Side-chain changes in a nanobody against barstar

The target is barstar, the inhibitor of the ribonuclease barnase, from Deinococcus humi.

Target sequence: MTARDKHLRFDLDARVMTTEKEFHSEIAGKMSFPSSYGGGMNALFDVLTDLAWFDFDSLEVNIQNSIFLLVDEPPELRRTLQEVLNDVSQYWSQPLELGEAWDHPAIEFKVTYAAYQLDLL

Starting nanobody, numbered sequentially rather than by an antibody scheme: DVQLQESGGGSVQAGGSLTLSCTASGLSSSRNIFGWYRQAPGKERELIATITSRGSRIYKDSVQGRFIITRDNTGDNTKSTVTLQMNRLKPEDTAVYYCNTFDRETSKETWGQGTRVTVSS

Here is the predicted structure of the unmutated complex.
């Protein structure tokens, strides 16, 4: 009767992520990315669509003080980051049923922006 | 260790101007984020202006174009002066104004004591 109901939540403070380099460093530490993670938006997508070191039924990344997120970067970079995170959410929302060990059901991967919400693109 | 001292509050007629000053001492580096918050009676404290260590400025929409935050880094990295120039003041700007700093290395916030601003119609 008890469903697998593991909900992981990670809180990231945008006040220490005002540049892209800082964002990659902070999320890698908080979400225990492999030590080979070098940053960059492609690597971010690959790592967040893998997450094999976690066991979860749903996951939330909550960006606190979000008005500060990448505020020291060109605005286009913040848009790019938001698009990558949306693409990650979309990946998990589709079940993967290939008969492989890495198959997964549809999983809610949710990114929330708390306090001083960023304007959506 | 970090101490903030605010000054410049007072009473002014609508349409007038005031300049608030925040003198910070005991800073561990020049990398702190500074902000001005305000709290009107019966309301929650709200962020109205902030300046990052790289000089990026963020304003609440209701003060955009009327308030100007500046940071004077004229020497000693353990000290800083942050000002808030408030122009075209309105009665709804009546509040206690607080200086805040966030130490990005320790994640420690420090608040000033507050300075009262009253705008009469």
């Amino acid at each position: 009767m008890t469903a697998r109901d593991k909900h992981l939540r990670f809180d990231l403070d945008a006040r220490v992520m005002t540049t892209e380099k800082e964002f990659h460093s902070e999320i890698a530490g908080k979400m225990s990315f492999p030590s080979s993670y070098g940053g960059g938006m492609n690597a971010l997508f690959d790592v967040l669509t893998d997450l094999a070191w976690f066991d979860f039924d749903s996951l939330e990344v909550n960006i606190q003080n979000s008005i500060f997120l990448l505020v020291d970067e060109p605005p286009e970079l913040r848009r790019t980051l938001q698009e990558v995170l949306n693409d990650v959410s979309q990946y998990w929302s589709q079940p993967l049923e290939l008969g492989e060990a890495w198959d997964h059901p549809a999983i809610e991967f949710k990114v929330t922006y708390a306090a001083y919400q960023l304007d959506l693109l | 260790d970090v101490q903030l001292q605010e000054s410049g509050g007072g009473s002014v007629q609508a349409g007038g101007s005031l300049t608030l000053s925040c003198t910070a001492s005991g800073l561990s580096s020049s990398r702190n984020i500074f902000g001005w918050y305000r709290q009107a009676p019966g309301k929650e404290r709200e962020l109205i202006a902030t300046i990052t260590s790289r000089g990026s400025r963020i304003y609440k929409d209701s003060v955009q174009g009327r308030f100007i935050i500046t940071r004077d880094n004229t020497g000693d990295n353990t000290k800083s002066t942050v000002t808030l120039q408030m122009n075209r003041l309105k009665p709804e700007d009546t509040a206690v104004y607080y200086c805040n700093t966030f130490d990005r290395e320790t994640s420690k916030e420090t608040w000033g004591q507050g300075t009262r601003v009253t705008v009469s119609s």

All structures and outcomes here are model predictions, and experiments might show otherwise.

The first candidate carries S56T in CDR2, where the binder's Ser56 hydrogen-bonds to the target's Asp72 and to the backbone of Val71. The score is essentially unchanged, and the starting design stays. Threonine keeps the bond to Asp72 and rests against Val71 instead of bonding to its backbone, apparently an even trade.

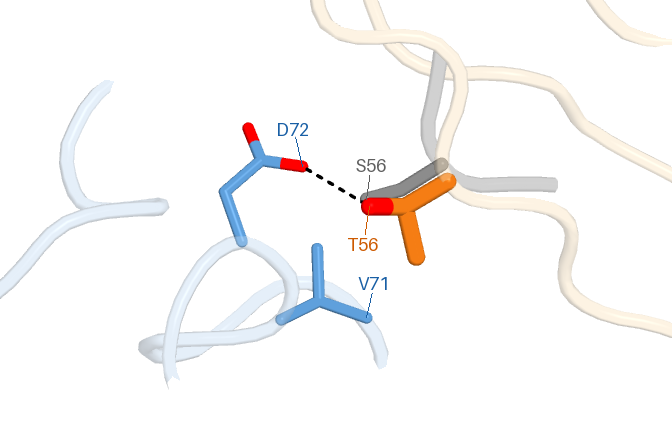
S56T beside the target's Val71 and Asp72, with the old side chain gray, the new one orange and target residues blue. In every panel, a dashed line is a polar contact in that particular model; only those that persist from model to model count as bonds in the text.

The next candidate combines I58R and F102P. The binder's Ile58, in CDR2, lies against the target's Ile67, Phe68 and Val71, while Phe102, in CDR3, covers the target's Arg15 and Val16. The predicted effect is strongly negative, and no reliable binding pose emerges. Putting a charge on a hydrophobic patch could be responsible, as could trading an aromatic ring for a proline that constrains the loop.

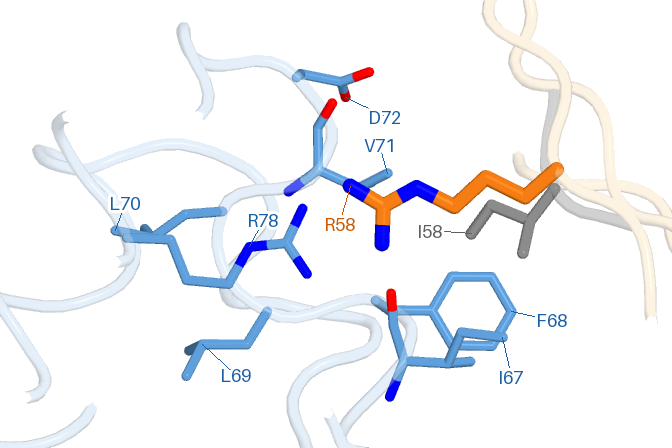
I58R, laid onto the earlier design's pose, near target residues including Ile67, Phe68, Val71 and Asp72.

S107R replaces a CDR3 serine that has no steady contact with the target. This candidate is superior by the score and becomes the best design so far. The long arginine reaches the target's Val16 and forms a salt bridge with its helical Glu26. These additions seem to outweigh the presence of the target's positively charged Lys30 nearby.

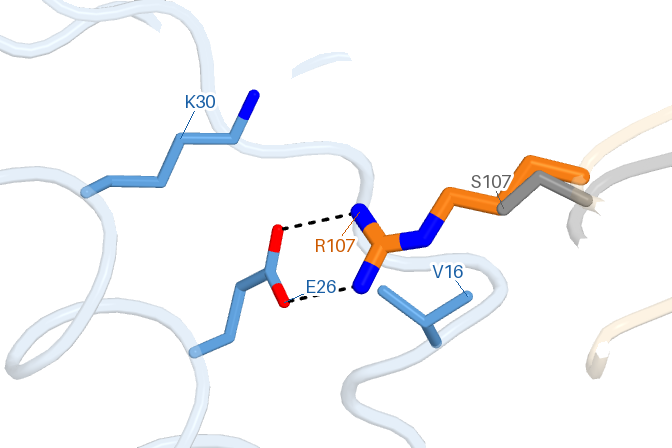
S107R with the target's Val16, Glu26 and Lys30.

With Arg107 in place, E105D shortens a CDR3 glutamate that makes no lasting contact with barstar. The predicted effect is neutral, and the change is not kept. Aspartate preserves the charge and likewise stays clear of the target. The binder's Thr52 gains a contact with the target's Phe68, to no evident benefit.

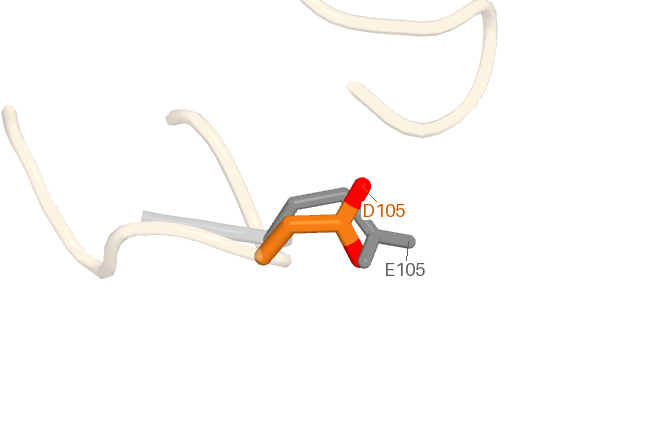
E105D, with no target residue close enough to be drawn.

S56Y puts a large aromatic residue in place of the serine that touches the target's Val71 and hydrogen-bonds to its backbone and to Asp72. By the score, the candidate is far inferior. Tyrosine only grazes Val71 and makes no bond to Asp72. Despite small gains elsewhere, the binder's Thr52 also loses its bond to Asp72, and Ile58 leaves the target's Phe68 and Val71. The ring probably displaces this part of CDR2.

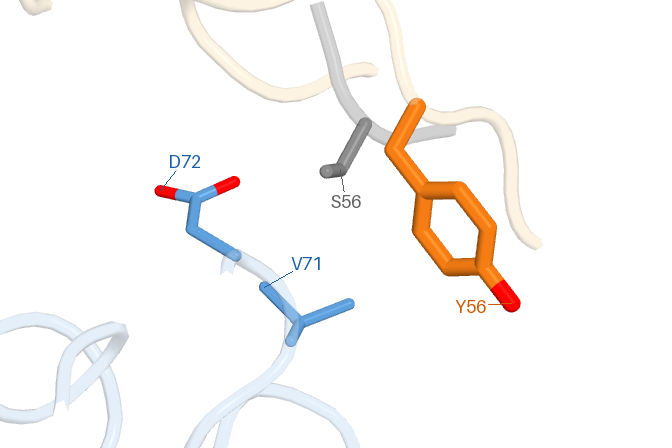
S56Y beside the target's Val71 and Asp72.

Two CDR2 changes come together in T50A and S56T. The binder's Thr50 sits against the target's Phe68, and Ser56 engages Val71 and Asp72 as before. The predicted effect is positive, and both changes enter the best design so far. Ala50 still touches Phe68, now joined by the binder's framework residue Leu47, while Thr56 contacts Val71 and bonds to Asp72. A smaller, nonpolar residue at 50 may let the target's ring settle in better. The earlier neutral result for S56T points that way, but T50A is never tested alone.

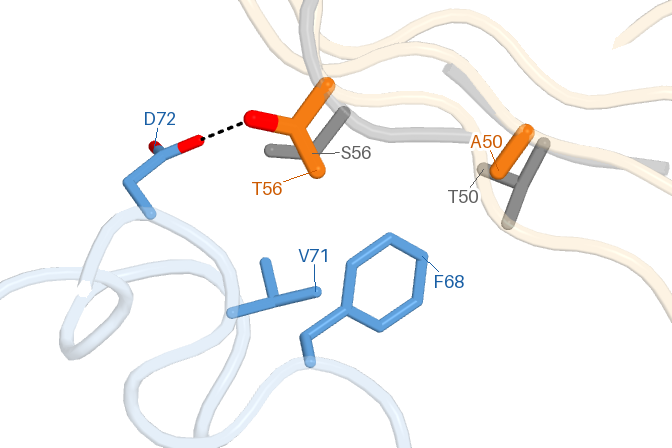
S56T and T50A with the target's Phe68, Val71 and Asp72.

T56F exchanges the new threonine, with its contact to the target's Val71 and hydrogen bond to Asp72, for phenylalanine. The result is inferior by the score. The ring touches Val71 but cannot donate a hydrogen bond, and the binder's Thr52 again loses Asp72. As with tyrosine, the likely fault is a bulky group where the carboxylate is better served by a short hydroxyl side chain.

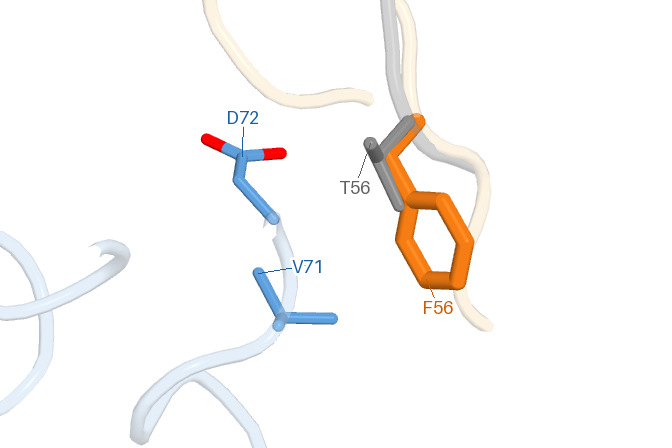
T56F beside the target's Val71 and Asp72.

In CDR3, F102Y is paired with R104Y. The binder's Phe102 lies on the target's Arg15 and Val16, and Arg104 hydrogen-bonds to the backbone of Arg15 and forms a salt bridge with the target's Glu22. Together the changes have a negative predicted effect. Tyr102 retains the contacts of phenylalanine, whereas Tyr104 gives up both polar interactions and simply leans on Val16. That loss is a plausible cause, though the added hydroxyl at 102 may also cost something.

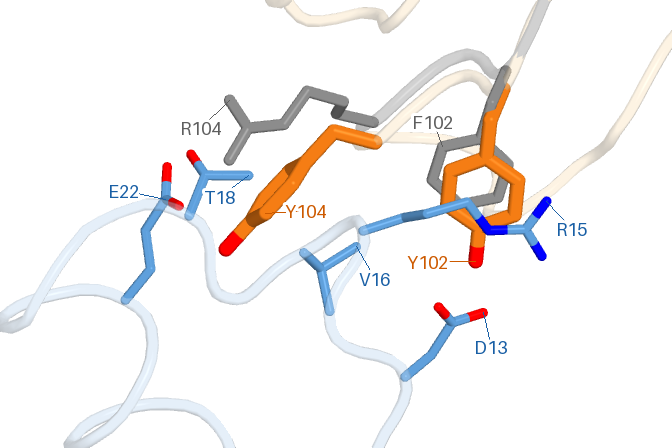
R104Y and F102Y with the target's Asp13, Arg15, Val16, Thr18 and Glu22.

S28T alters a CDR1 serine with no regular partner on the target. The candidate scores about level with the best design so far and is set aside. Threonine finds no partner either, so its extra methyl group presumably has little to act on.

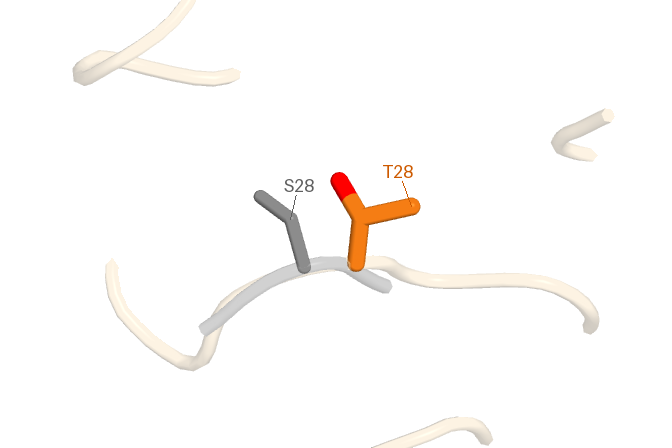
S28T, with no target residue near enough to be drawn.

T56I and F102L place aliphatic residues at two contact sites, the binder's Thr56 against the target's Val71 and Asp72, and its Phe102 against Arg15 and Val16. The predicted effect is sharply negative. Ile56 touches Asp72 without a hydrogen bond and loses Val71, while Leu102 reaches Arg15 but not Val16. Both sites are left with poorer contacts, and either could account for the decline.

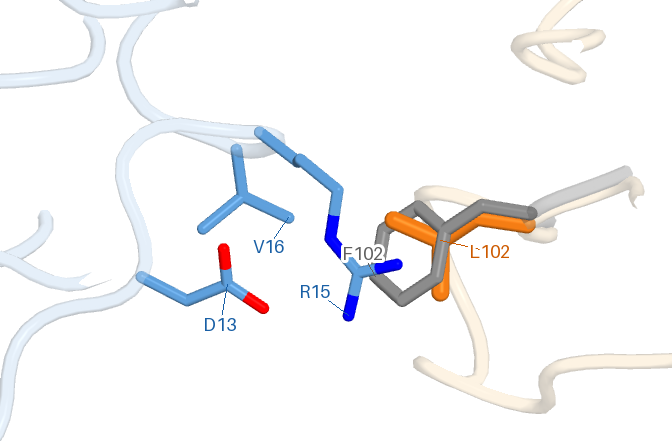
F102L with the target's Asp13, Arg15 and Val16.

Another candidate carries I33Q and F102E. The binder's Ile33, in CDR1, spans the target's Arg15 and Phe68, and Phe102 shares Arg15 with it while also covering Val16. This pair proves greatly inferior by the score. Gln33 keeps Phe68 and bonds to the backbone of Arg15, but the binder's Arg104 loses its own bond there. Glu102 forms a salt bridge with Arg15, yet abandons Val16 and comes close to the target's negatively charged Asp13. New polar interactions appear to be a poor substitute for nonpolar packing around Arg15.

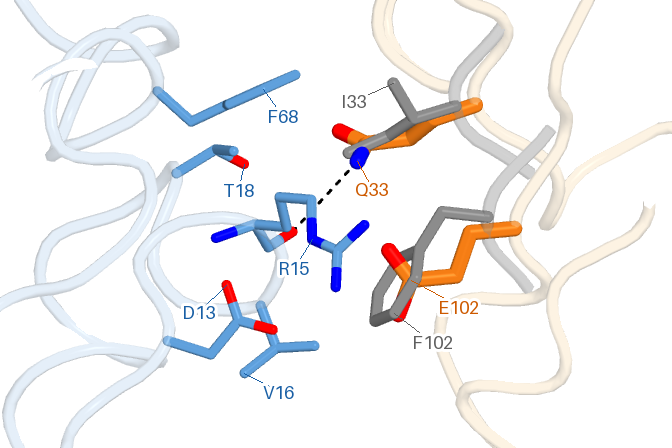
F102E and I33Q with the target's Asp13, Arg15, Val16, Thr18 and Phe68.

I33R also replaces the isoleucine that contacts the target's Arg15 and Phe68, this time alongside R54N, at a CDR2 arginine resting on the target's Asp72. A large negative effect is predicted. Asn54 stays against Asp72 and adds a hydrogen bond to it. Arg33 retains Phe68 but brings a positive charge next to Arg15, and the binder's Arg104 again loses its backbone bond. Repulsion is a reasonable suspect, although the loss of arginine at 54 cannot be excluded.

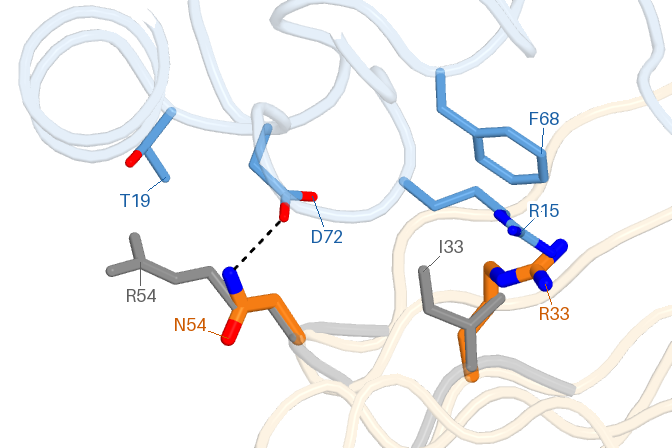
I33R and R54N with the target's Arg15, Thr19, Phe68 and Asp72.

E105D is tried again, now on the design containing Ala50 and Thr56, where the binder's Glu105 still has no steady target contact. The score hardly moves, and glutamate stays. Asp105 remains out of contact, and a new hydrogen bond from the binder's Arg104 to the target's Thr18 brings no clear advantage.

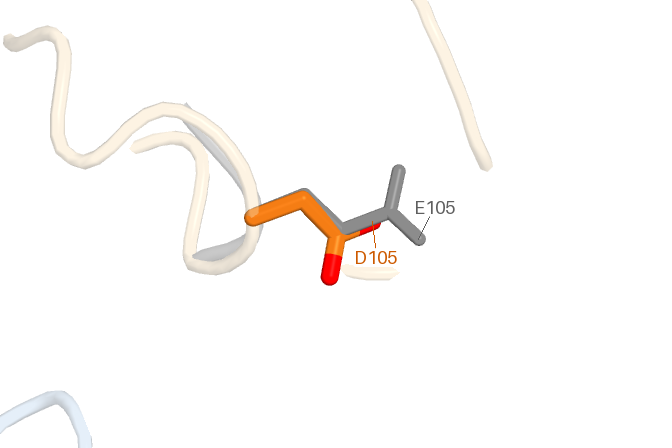
E105D, with no target residue within drawing range.

F102W, made alone, enlarges the aromatic side chain that lies over the target's Arg15 and Val16. The candidate is far inferior by the score. Tryptophan touches the same residues, so the contacts do not explain the drop. The site may suit the size and shape of a phenyl ring better than those of an indole.

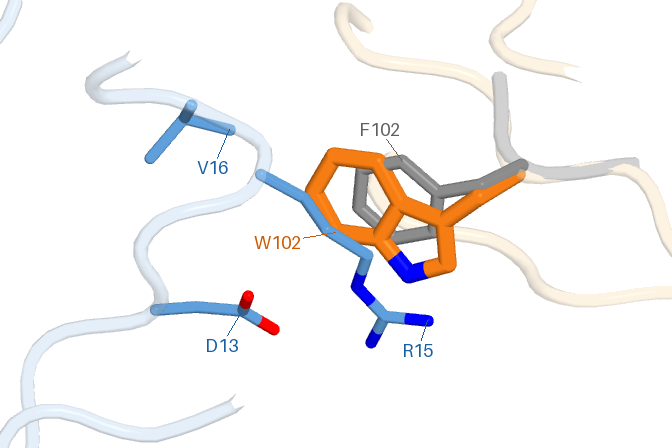
F102W with the target's Asp13, Arg15 and Val16.

I58M is combined with R107Y. The binder's Ile58 contacts the target's Ile67, Phe68 and Val71, while Arg107 lies on Val16 and pairs with Glu26, close to Lys30. The predicted effect is heavily negative. Met58 keeps the same partners, and Tyr107 keeps Val16 but offers Glu26 only a hydrogen bond. Losing the salt bridge may matter, given the earlier gain from arginine, and flexible methionine may also fit less snugly than branched isoleucine.

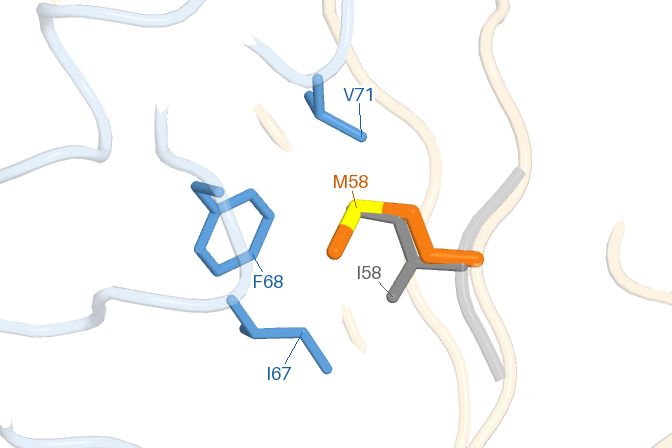
I58M with the target's Ile67, Phe68 and Val71.

A50K and F102M replace the binder's alanine beside the target's Phe68 and its phenylalanine over Arg15 and Val16. The candidate is markedly inferior by the score, and the model cannot place it on the target with confidence. A long, charged lysine probably fits poorly where alanine and threonine are accommodated, and methionine lacks the flat face of phenylalanine. Without a dependable pose, these remain conjectures.

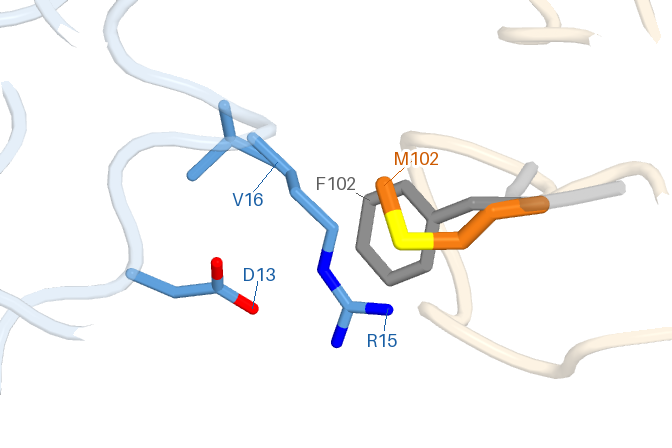
F102M with the target's Asp13, Arg15 and Val16.

R104Q is made together with E105D. The binder's Arg104 bonds to the backbone of the target's Arg15 and pairs with Glu22, whereas Glu105 has no steady contact. The predicted effect is positive, making this the best design so far. Gln104 preserves the backbone bond and gives up the salt bridge. The binder's Arg54 now forms salt bridges with both Glu22 and Asp72 and touches the target's Thr19. Since E105D alone is neutral on the same design, R104Q is the likely source of the gain, perhaps because it frees Glu22 for Arg54.

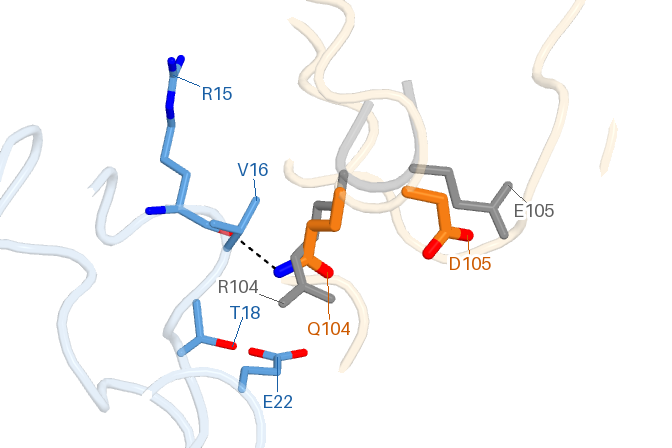
R104Q and E105D with the target's Arg15, Val16, Thr18 and Glu22.

F102Y is then paired with Q104R, changing the binder's ring over the target's Arg15 and Val16 and the glutamine bonded to the Arg15 backbone. By the score this candidate is inferior, and neither change is kept. Tyr102 holds the same contacts, and Arg104 keeps the backbone bond and reclaims Glu22, while the binder's Arg54 loses its salt bridges to Glu22 and Asp72. This fits the idea that the arginines compete for Glu22, though tyrosine may share the cost.

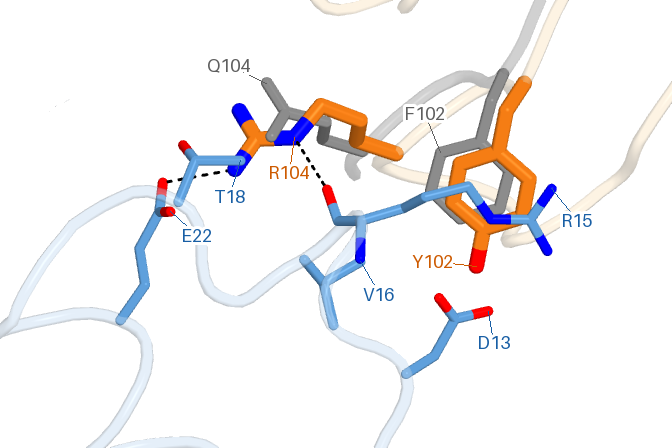
Q104R and F102Y with the target's Asp13, Arg15, Val16, Thr18 and Glu22.

The best design overall carries T50A, S56T, R104Q, E105D and S107R. It is far superior to the starting nanobody by the score, and its interface is predicted with confidence.

Final sequence: DVQLQESGGGSVQAGGSLTLSCTASGLSSSRNIFGWYRQAPGKERELIAAITSRGTRIYKDSVQGRFIITRDNTGDNTKSTVTLQMNRLKPEDTAVYYCNTFDQDTRKETWGQGTRVTVSS

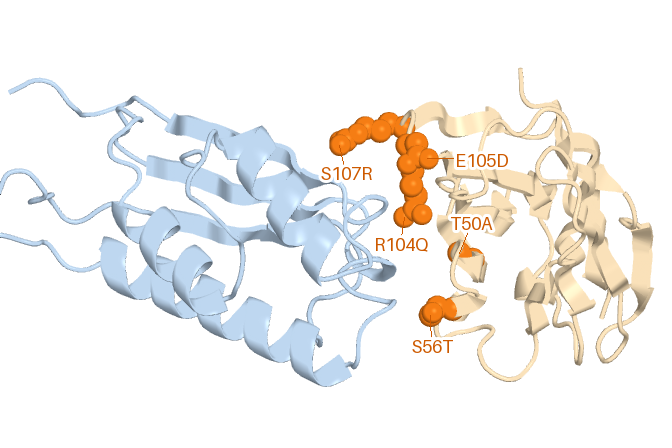
The whole final complex, with the target pale blue, the binder pale orange and the side chains that differ from the start shown as orange spheres.

The predictions favor a binder that covers two neighboring patches on this barstar with well-fitted nonpolar side chains. Over the target's Ile67, Phe68 and Val71, they favor isoleucine at binder position 58, with a small residue at 50 and Leu47 flanking Phe68. Over the target's Arg15 and Val16, they favor phenylalanine at 102, with Ile33 linking Arg15 to Phe68. Every candidate that replaces Phe102 is inferior, although only tryptophan is tested alone.

Around these patches, the favored polar residues each have a specific partner. Short hydroxyl side chains at binder positions 52 and 56 bond to the target's Asp72, and a neutral glutamine at 104 bonds to the backbone of Arg15. The binder's Arg54 pairs with the target's Glu22 and Asp72, Arg107 with Glu26, Arg31 with Glu22, and Glu109 with Arg15. Conservative changes at binder positions 28 and 105 make little difference.

The predictions argue against aromatic bulk at 56 and a larger ring at 102. Less certainly, because the evidence comes from paired changes, they disfavor charged residues at 33, 50, 58 or 102. They also suggest avoiding an arginine at 104, whose own salt bridge appears to come at the expense of those made by Arg54.